# Mutations in an antibody Fv modelled against ferrous iron transport protein A

A phenylalanine on a helix of bacterial ferrous iron transport protein A marked the site examined here. Leucines and acidic residues lay around it, next to a strand bearing an arginine and a tyrosine. All structures and binding effects described below were predicted by computation, not measured.

Target sequence: MRNLTHGKLNTEYIIKAVETNDKELKEFLFTLGCYEGETVTIISILAENYVIAVKDARYSIDKDLAEVISI

Starting Fv: VH: EVQLVESGGGLVQPGGSLRLSCAASGFSIRVFPIHWVRQAPGKGLEWVASILAYKGSTSYADSVKGRFTISADTSKNTAYLQMNSLRAEDTAVYYCARNDYKVGPGHFGNFLDYWGQGTLVTVSS VL: DIQMTQSPSSLSASVGDRVTITCRASQSISDALAWYQQKPGKAPKLLIYSADYLQSGVPSRFSGSRSGTDFTLTISSLQPEDFATYYCQQYYSTHLTFGQGTKVEIK

Backbone model:
């Protein structure tokens, strides 16, 4: 099973699921647009922080958050 | 709406201790990092500490490491700064501030989009 | 730690003037730089993030730019409400650092 940390830079992926039992983190990712069927792109990675593009915005998330996004 | 309210400042003697509180509303301090930033009278801003509660990550400025402890009670949506072994140079207004995840192209989030009003700590004999 | 050297430390200008404030990083920080405005007795307010992105609700007379490790905040036409102290802040590392501030006084 692949998650966002396995993705390549500047490649569009479709989110298959947000895999976590932490309801608060799942709801937070949903507010960014990180939910099933939505497109996500990794723009850059530094010190295990992932800058992602989702919808029309960009966010810096840590590896733990990126790991729960199945692609 | 997003609000941060600091409390717990006051007058304390050198070597003493104080605990500051940062009560947050309108967002979850478990998910959004919280920072403490201080400003000595007539001086500039100095970052002190940060916490990301959902993973328990903390970071400290060298000037306070070993003396200050940042913590959070997510059930109260409140962050704390425990200040021990206080010195005259710790005299400052202490602000808490929220870190936003939103960034521009190729950048990192750690800019502070909402700030509290500040609470004054005076360390004096 | 990454040092931020801000200049000038103060300036006086007239309403309508173009004002430029600079901040130099001691190393490359990419675009991980924010600018804050602080009025006397108040908390700082975010103006610009990612070197040149304007925060929501901030007037368009404020702009930011980057050239290498040199960052610039520009106020295209100074207004009376712009009397304040301005700070740059890098967030490239987890140890955040601020410039020492620039006090802008209306002549």
């Amino acid at each position: 099973m692949r998650n966002l940390t396995h993705g390549k830079l500047n490649t569009e992926y479709i989110i298959k699921a947000v895999e976590t039992n932490d309801k608060e983190l799942k709801e937070f990712l949903f507010t960014l647009g990180c939910y099933e069927g939505e497109t996500v792109t990794i723009i850059s990675i530094l010190a295990e922080n992932y800058v992602i593009a989702v919808k029309d915005a960009r966010y810096s998330i840590d590896k733990d958050l990126a790991e729960v996004i199945s692609i | 709406e997003v609000q941060l309210v600091e409390s717990g400042g006051g007058l304390v003697q050198p070597g003493g201790s104080l605990r500051l509180s940062c009560a947050a509303s309108g967002f979850s301090i478990r998910v959004f990092p919280i920072h403490w930033v201080r400003q000595a009278p007539g001086k500039g801003l100095e970052w002190v500490a940060s916490i990301l509660a959902y993973k328990g990550s903390t970071s400290y400025a060298d000037s306070v490491k070993g003396r200050f402890t940042i913590s959070a009670d997510t059930s109260k949506n409140t962050a704390y700064l425990q200040m021990n072994s206080l010195r005259a140079e710790d005299t400052a207004v202490y602000y808490c501030a929220r870190n936003d995840y939103k960034v521009g192209p190729g950048h990192f989030g750690n800019f502070l989009d909402y700030w509290g009003q500040g609470t004054l700590v005076t360390v004096s004999s | 730690d990454i040092q931020m050297t801000q200049s000038p430390s103060s300036l006086s200008a007239s309403v309508g003037d173009r004002v430029t404030i600079t901040c130099r990083a001691s190393q490359s920080i990419s675009d991980a730089l924010a600018w804050y405005q602080q009025k006397p007795g108040k908390a700082p307010k975010l103006l610009i993030y990612s070197a040149d992105y304007l925060q929501s609700g901030v007037p368009s007379r404020f702009s930011g730019s980057r050239s290498g490790t040199d960052f610039t905040l520009t106020i295209s036409s100074l207004q009376p409400e712009d009397f304040a102290t301005y700070y740059c802040q890098q967030y490239y590392s987890t140890h955040l650092t601020f410039g020492q501030g620039t006090k802008v006084e209306i002549k």

Numbering is sequential along each chain rather than following an antibody scheme. Antibody residues are labelled heavy or light, and all others belong to the target. Each design was compared with the parent sequence, the best one up to that point.

Initially, heavy CDR-H1 met Asp22, Glu24 and Phe28, while CDR-H2 met Leu25, Asp62, Asp64 and Leu65. CDR-H3 formed backbone hydrogen bonds with strand residues Arg58 and Ser60.

## Heavy Y54E

Heavy Y54E was predicted to impair binding severely. In CDR-H2, heavy Tyr54 had packed against Leu25 and Leu65 and hydrogen-bonded to Asp62, whereas the mutant could not be placed reliably. A carboxylate near Asp62 and Asp64 was probably repelled.

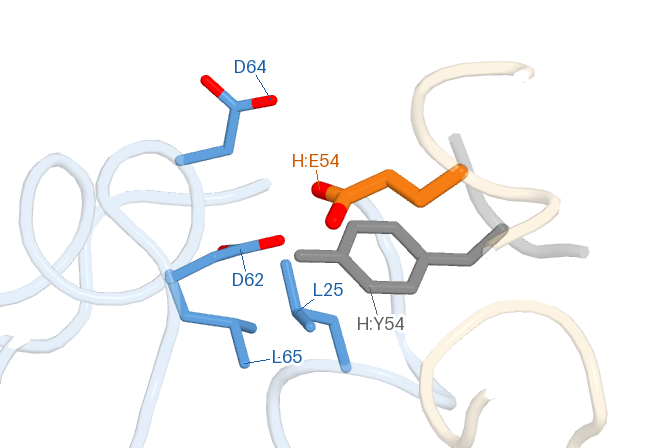
Heavy Y54E beside Leu25, Asp62, Asp64 and Leu65, with the old side chain gray, the new one orange and target residues blue. The close-ups each come from a single predicted structure, whose polar contacts are dashed; only those that persist from model to model count as bonds in the text.

## Heavy Y54R + P105D

Heavy Y54R + P105D ranked higher and became the parent sequence. Heavy Arg54 gave up Leu25 but kept Leu65 and formed a salt bridge with Asp62. In CDR-H3, heavy Asp105 replaced proline packing on Arg58 with a salt bridge, and heavy His107 reached Ser44. Both mutations complemented nearby charges, so either could have contributed.

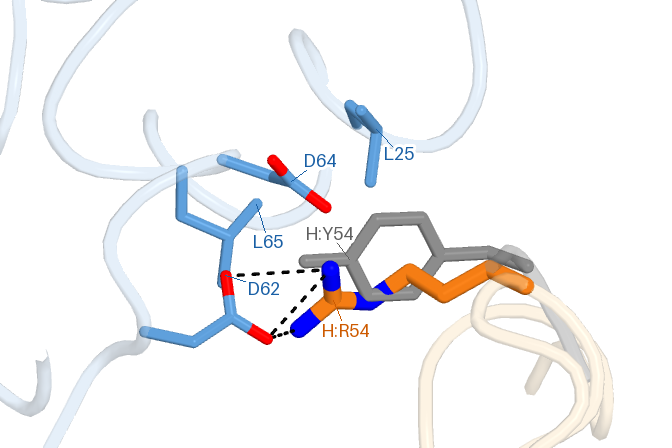
Heavy Y54R with Leu25, Asp62, Asp64 and Leu65.

## Heavy V31F

Heavy V31F was predicted to improve binding and was carried forward. Like the valine, this CDR-H1 phenylalanine contacted Glu24, Leu25 and Phe28, but its larger ring probably covered the helix more fully. Heavy Tyr101 gained packing on Tyr59 and heavy Val103 on Val51, while heavy Ser28 lost its hydrogen bond to Glu24.

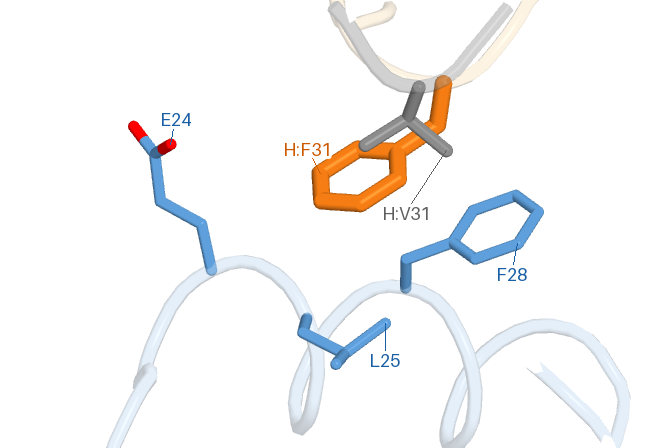
Heavy V31F with Glu24, Leu25 and Phe28.

## Heavy F32Y + V103T + G106S

Heavy F32Y + V103T + G106S came out ahead in the prediction and was adopted. Heavy Tyr32 preserved the aromatic contact with Phe28. Heavy Thr103 retained the backbone bond to Arg58 and packing on Val51, Arg58 and Tyr59, and added Ser60; heavy Ser106 only grazed the target. Threonine suits strand geometry and polar neighbours, although its contribution was not isolated.

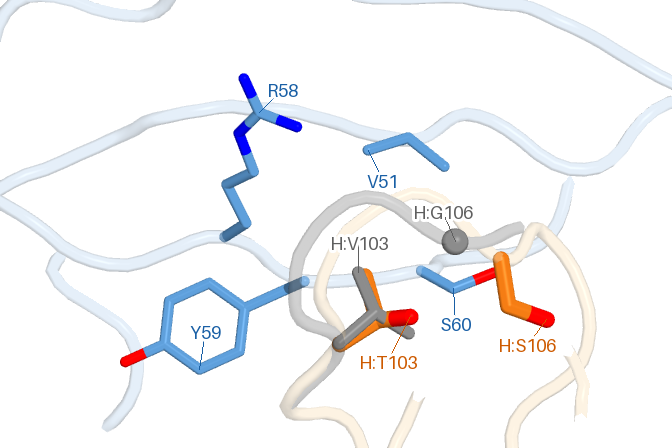
Heavy V103T + G106S with Val51, Arg58, Tyr59 and Ser60.

## Heavy I29V + P33E + F108P

Heavy I29V + P33E + F108P ranked about level with the parent sequence, which was retained. Heavy positions 29 and 33 made no lasting target contact before or after. In CDR-H3, heavy Pro108 lay against Asn49, whereas the phenylalanine had met Leu46. Heavy Gly104 lost a hydrogen bond to Arg58, and heavy His107 left Ser44.

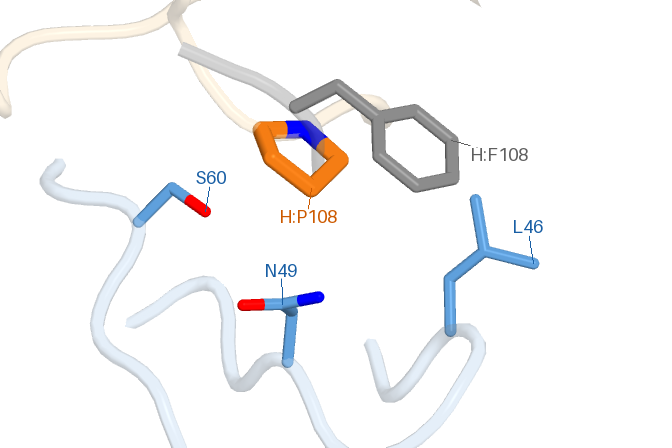
Heavy F108P with Leu46, Asn49 and Ser60.

## Heavy F108P + light S30D

Heavy F108P + light S30D was predicted to be tolerated but was not adopted. The proline again exchanged Leu46 for Asn49, with the same losses at Arg58 and Ser44, and light position 30 stayed clear of the target. An aromatic ring at heavy position 108 thus appeared dispensable.

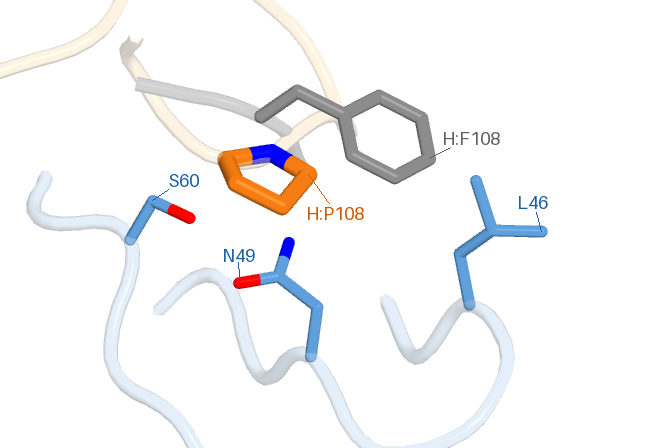
Heavy F108P beside Leu46, Asn49 and Ser60.

## Heavy F31L + K55R + F108Y

Heavy F31L + K55R + F108Y gave a predicted loss. Heavy Leu31 and Tyr108 kept their predecessors' partners. Heavy Lys55 had formed salt bridges with Asp62 and Asp64, but the arginine bridged only to Asp64 and packed against Asp62. Some CDR-H3 contacts also lapsed. Poorer charge pairing or the smaller side chain over Phe28 may have been responsible.

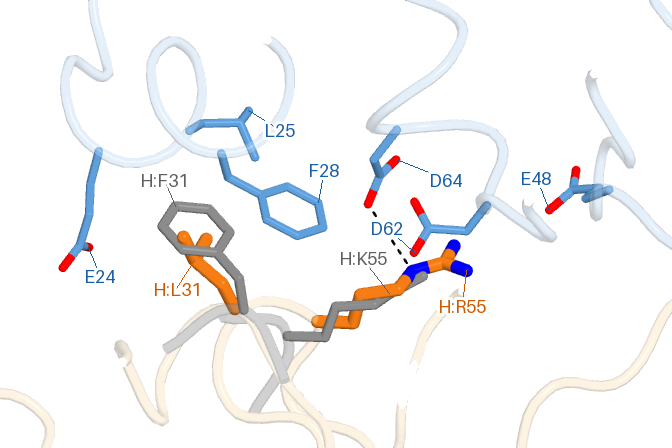
Heavy F31L + K55R with Glu24, Leu25, Phe28, Glu48, Asp62 and Asp64.

## Heavy K102S + G104Y + S106T

Heavy K102S + G104Y + S106T ranked far lower. Heavy Ser102 largely lost the lysine's packing on Tyr59, heavy Tyr104 packed on Arg58 in place of glycine's backbone bond, and heavy Thr106 met Ser44. The salt bridge from heavy Asp105 to Arg58 disappeared. Replacing a flexible glycine may have distorted the loop along the strand.

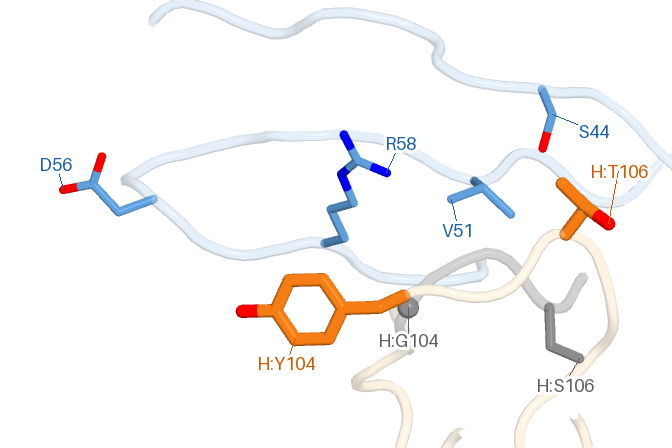
Heavy S106T + G104Y with Ser44, Val51, Asp56 and Arg58.

## Heavy R30N + Y32M + Y101A

Heavy R30N + Y32M + Y101A was predicted to be highly damaging, and no dependable binding arrangement emerged. The mutations removed the charge that paired with Asp22 and Glu24, along with the tyrosine rings against Phe28. Heavy Tyr101 had also covered Leu65. These losses could not be weighed separately.

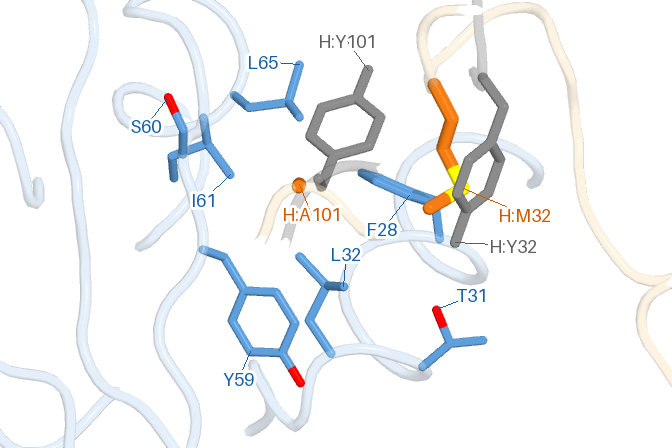
Heavy Y101A + Y32M with Phe28, Thr31, Leu32, Tyr59, Ser60, Ile61 and Leu65.

## Heavy P33E + D100S + F108P

Heavy P33E + D100S + F108P produced a predicted gain and became the parent sequence. Heavy Pro108 again moved to Asn49, while heavy positions 33 and 100 had no persistent target contact. Heavy Asp105 lost its salt bridge and heavy His107 left Ser44, so the contacts did not explain the gain. The other mutations had appeared in neutral designs, which pointed to heavy D100S without isolating it.

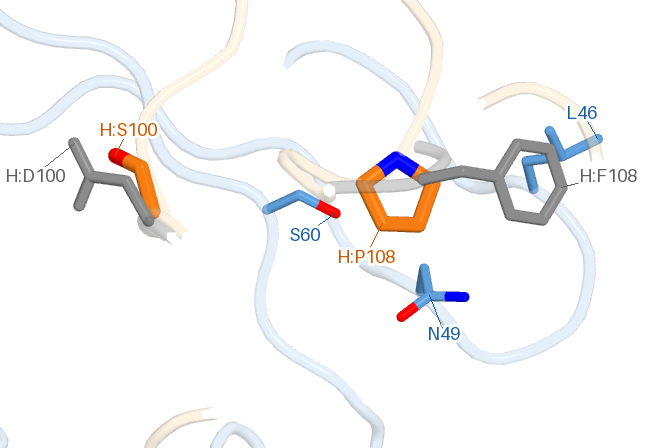
Heavy F108P + D100S with Leu46, Asn49 and Ser60.

## Heavy N110R + F111Y + light D52S

Heavy N110R + F111Y + light D52S was predicted to be advantageous and was kept. None of these CDR-H3 and CDR-L2 positions engaged the target steadily, before or after. However, heavy Ser106 and His107 gained backbone hydrogen bonds to Asn49 and Ser60, respectively, while heavy Tyr101 left Tyr59. The benefit may have come indirectly, through loop shape.

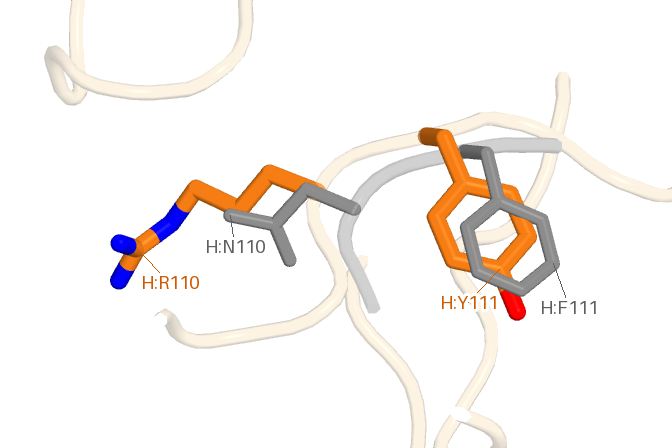
Heavy N110R + F111Y, with no target residue near enough to be drawn.

## Heavy F31Q + Y32R + P108R

Heavy F31Q + Y32R + P108R came out far behind in the prediction, with no trustworthy placement on the target. Polar side chains replaced the CDR-H1 rings on Phe28, and arginine replaced the proline at Asn49. Loss of hydrophobic cover on the helix was a plausible cause.

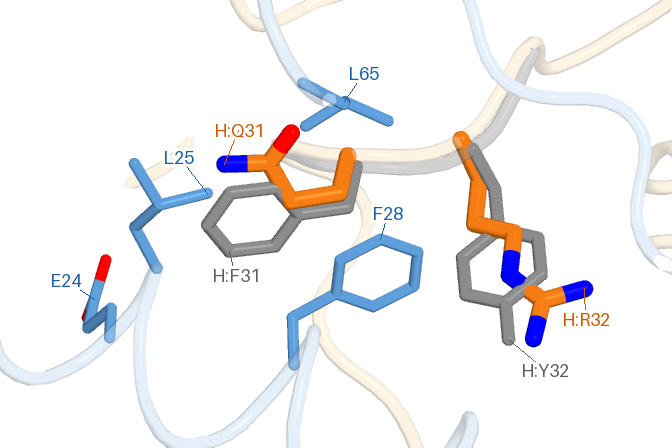
Heavy F31Q + Y32R laid onto the parent sequence's pose, with Glu24, Leu25, Phe28 and Leu65.

## Heavy Y32F + S106D + G109R

Heavy Y32F + S106D + G109R ranked lower. Heavy Phe32 still met Phe28, but heavy Asp106 lost the serine's backbone bond to Asn49. Heavy Arg109 packed against Ser60, which glycine had only brushed, and bonded to its backbone, while heavy His107 lost its own bond there. New contacts, including a salt bridge from heavy Arg54 to Asp64, apparently did not compensate.

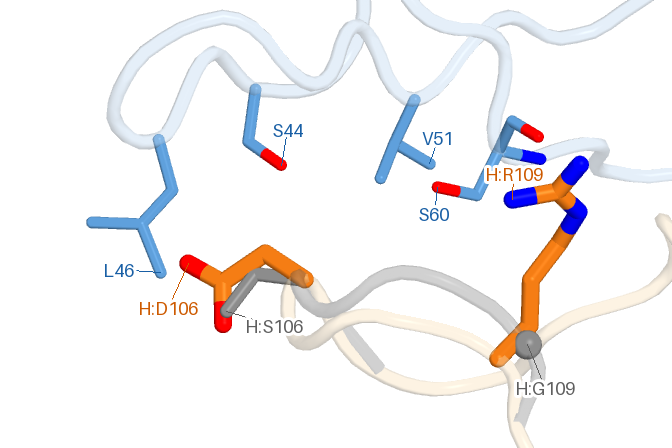
Heavy S106D + G109R with Ser44, Leu46, Val51 and Ser60.

## Heavy K55R + K102Y + D105F

A large predicted loss followed heavy K55R + K102Y + D105F. Heavy Arg55 kept the salt bridges to Asp62 and Asp64, and heavy Phe105, like the aspartate, made only marginal contact. Heavy Tyr102 turned from Tyr59 toward Phe28 and Leu32, and heavy Tyr101 lost Ile61 and Leu65, suggesting that the added ring had displaced its neighbour.

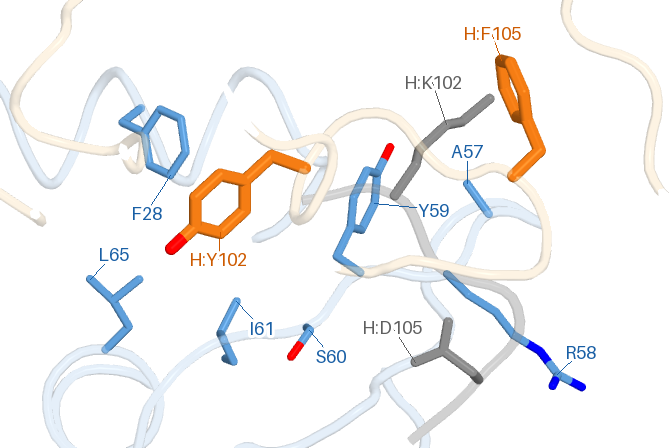
Heavy K102Y + D105F with Phe28, Ala57, Arg58, Tyr59, Ser60, Ile61 and Leu65.

## Heavy F31I + K102Y + S106Y

Heavy F31I + K102Y + S106Y was predicted to impair binding. Heavy Ile31 retained the helix contacts, and heavy Tyr102 this time stayed on Tyr59 and added Ala57. Heavy Tyr106 exchanged the Asn49 bond for packing on Ile43 and Ser44. Heavy Lys55 lost Asp64, heavy Tyr101 lost Ile61 and heavy His107 lost its Ser60 bond, perhaps because bulkier residues unsettled CDR-H3.

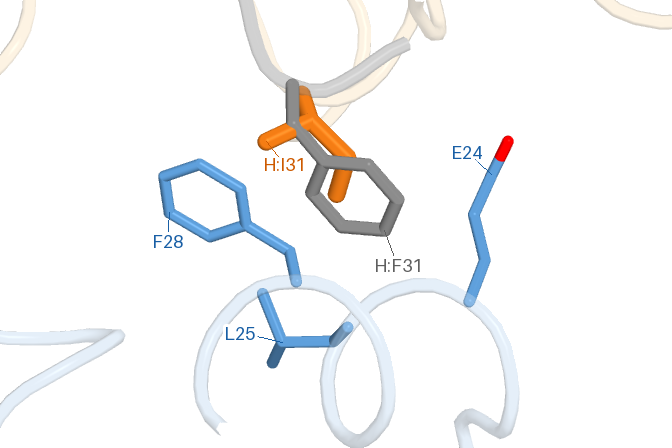
Heavy F31I with Glu24, Leu25 and Phe28.

## Heavy Y32T + K102R + S106D

Heavy Y32T + K102R + S106D ranked much lower. Heavy Thr32 no longer reached Phe28, although heavy Arg102 stayed on Tyr59. Heavy Asp106 traded Asn49 for contacts with Ser44 and a salt bridge to Arg58. That charge pair apparently could not offset the missing ring and lost contacts with Leu65 and Ser60.

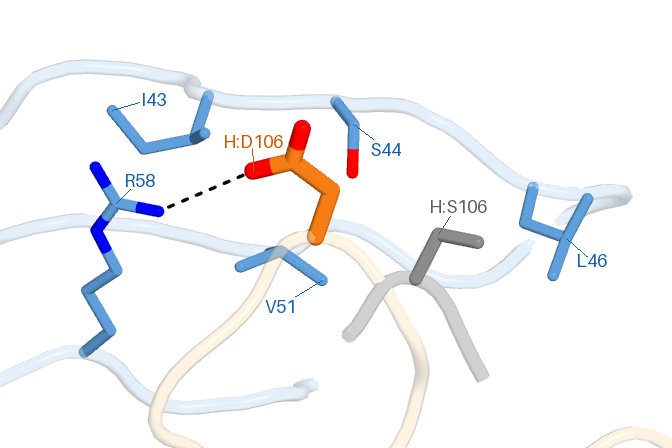
Heavy S106D with Ile43, Ser44, Leu46, Val51 and Arg58.

## Heavy R30T + Y32E + P108G

Heavy R30T + Y32E + P108G was predicted to be strongly damaging. Heavy Thr30 lost the salt bridges to Asp22 and Glu24, heavy Glu32 lost Phe28, and heavy Gly108 left Asn49. The Fv shifted, separating heavy Lys55 from Asp62 and heavy Tyr101 from Ile61 and Leu65. CDR-H1 may therefore have helped to hold the other loops in place.

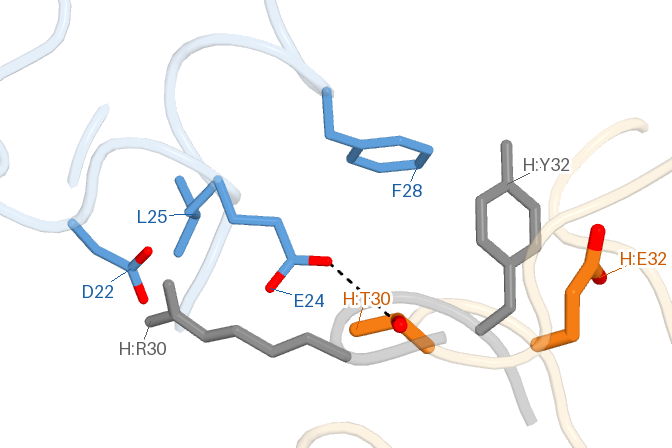
Heavy R30T + Y32E with Asp22, Glu24, Leu25 and Phe28.

## Final sequence and site preferences

The best design carried heavy V31F + F32Y + P33E + Y54R + D100S + V103T + P105D + G106S + F108P + N110R + F111Y and light D52S. It ranked far higher than the starting Fv, and its interface was predicted with confidence.

Final Fv: VH: EVQLVESGGGLVQPGGSLRLSCAASGFSIRFYEIHWVRQAPGKGLEWVASILARKGSTSYADSVKGRFTISADTSKNTAYLQMNSLRAEDTAVYYCARNSYKTGDSHPGRYLDYWGQGTLVTVSS VL: DIQMTQSPSSLSASVGDRVTITCRASQSISDALAWYQQKPGKAPKLLIYSASYLQSGVPSRFSGSRSGTDFTLTISSLQPEDFATYYCQQYYSTHLTFGQGTKVEIK

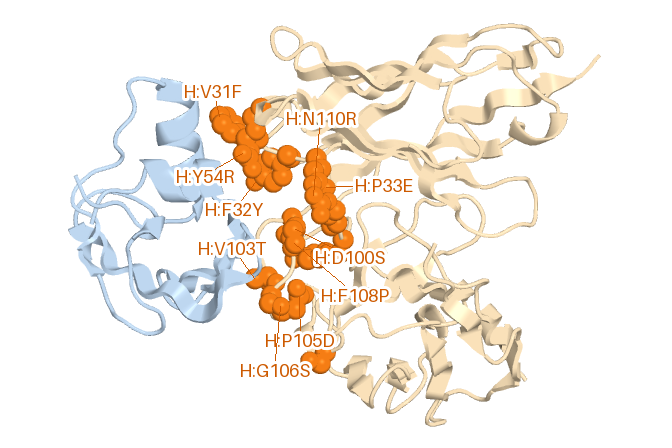
The final complex, with the target pale blue, the Fv pale orange and side chains differing from the start as orange spheres.

The predictions favored aromatic residues at heavy positions 31, 32 and 101 around Phe28, with heavy Tyr101 also reaching Ile61 and Leu65. They favored positive charges on either side: heavy Arg30 for Asp22 and Glu24, heavy Arg54 for Asp62, and heavy Lys55 for Asp62 and Asp64. Along the strands, the preferred CDR-H3 placed heavy Lys102 on Tyr59, kept heavy Gly104 and Ser106 small, and made backbone hydrogen bonds to Asn49, Arg58 and Ser60.

The predictions argued against glutamate at heavy position 54 and, less directly because the mutations came in combination, against non-aromatic residues at heavy position 32 and added bulk at heavy positions 102, 104 and 106. A salt bridge to Arg58 appeared optional beside the aromatic cover of Phe28 and the backbone pairing.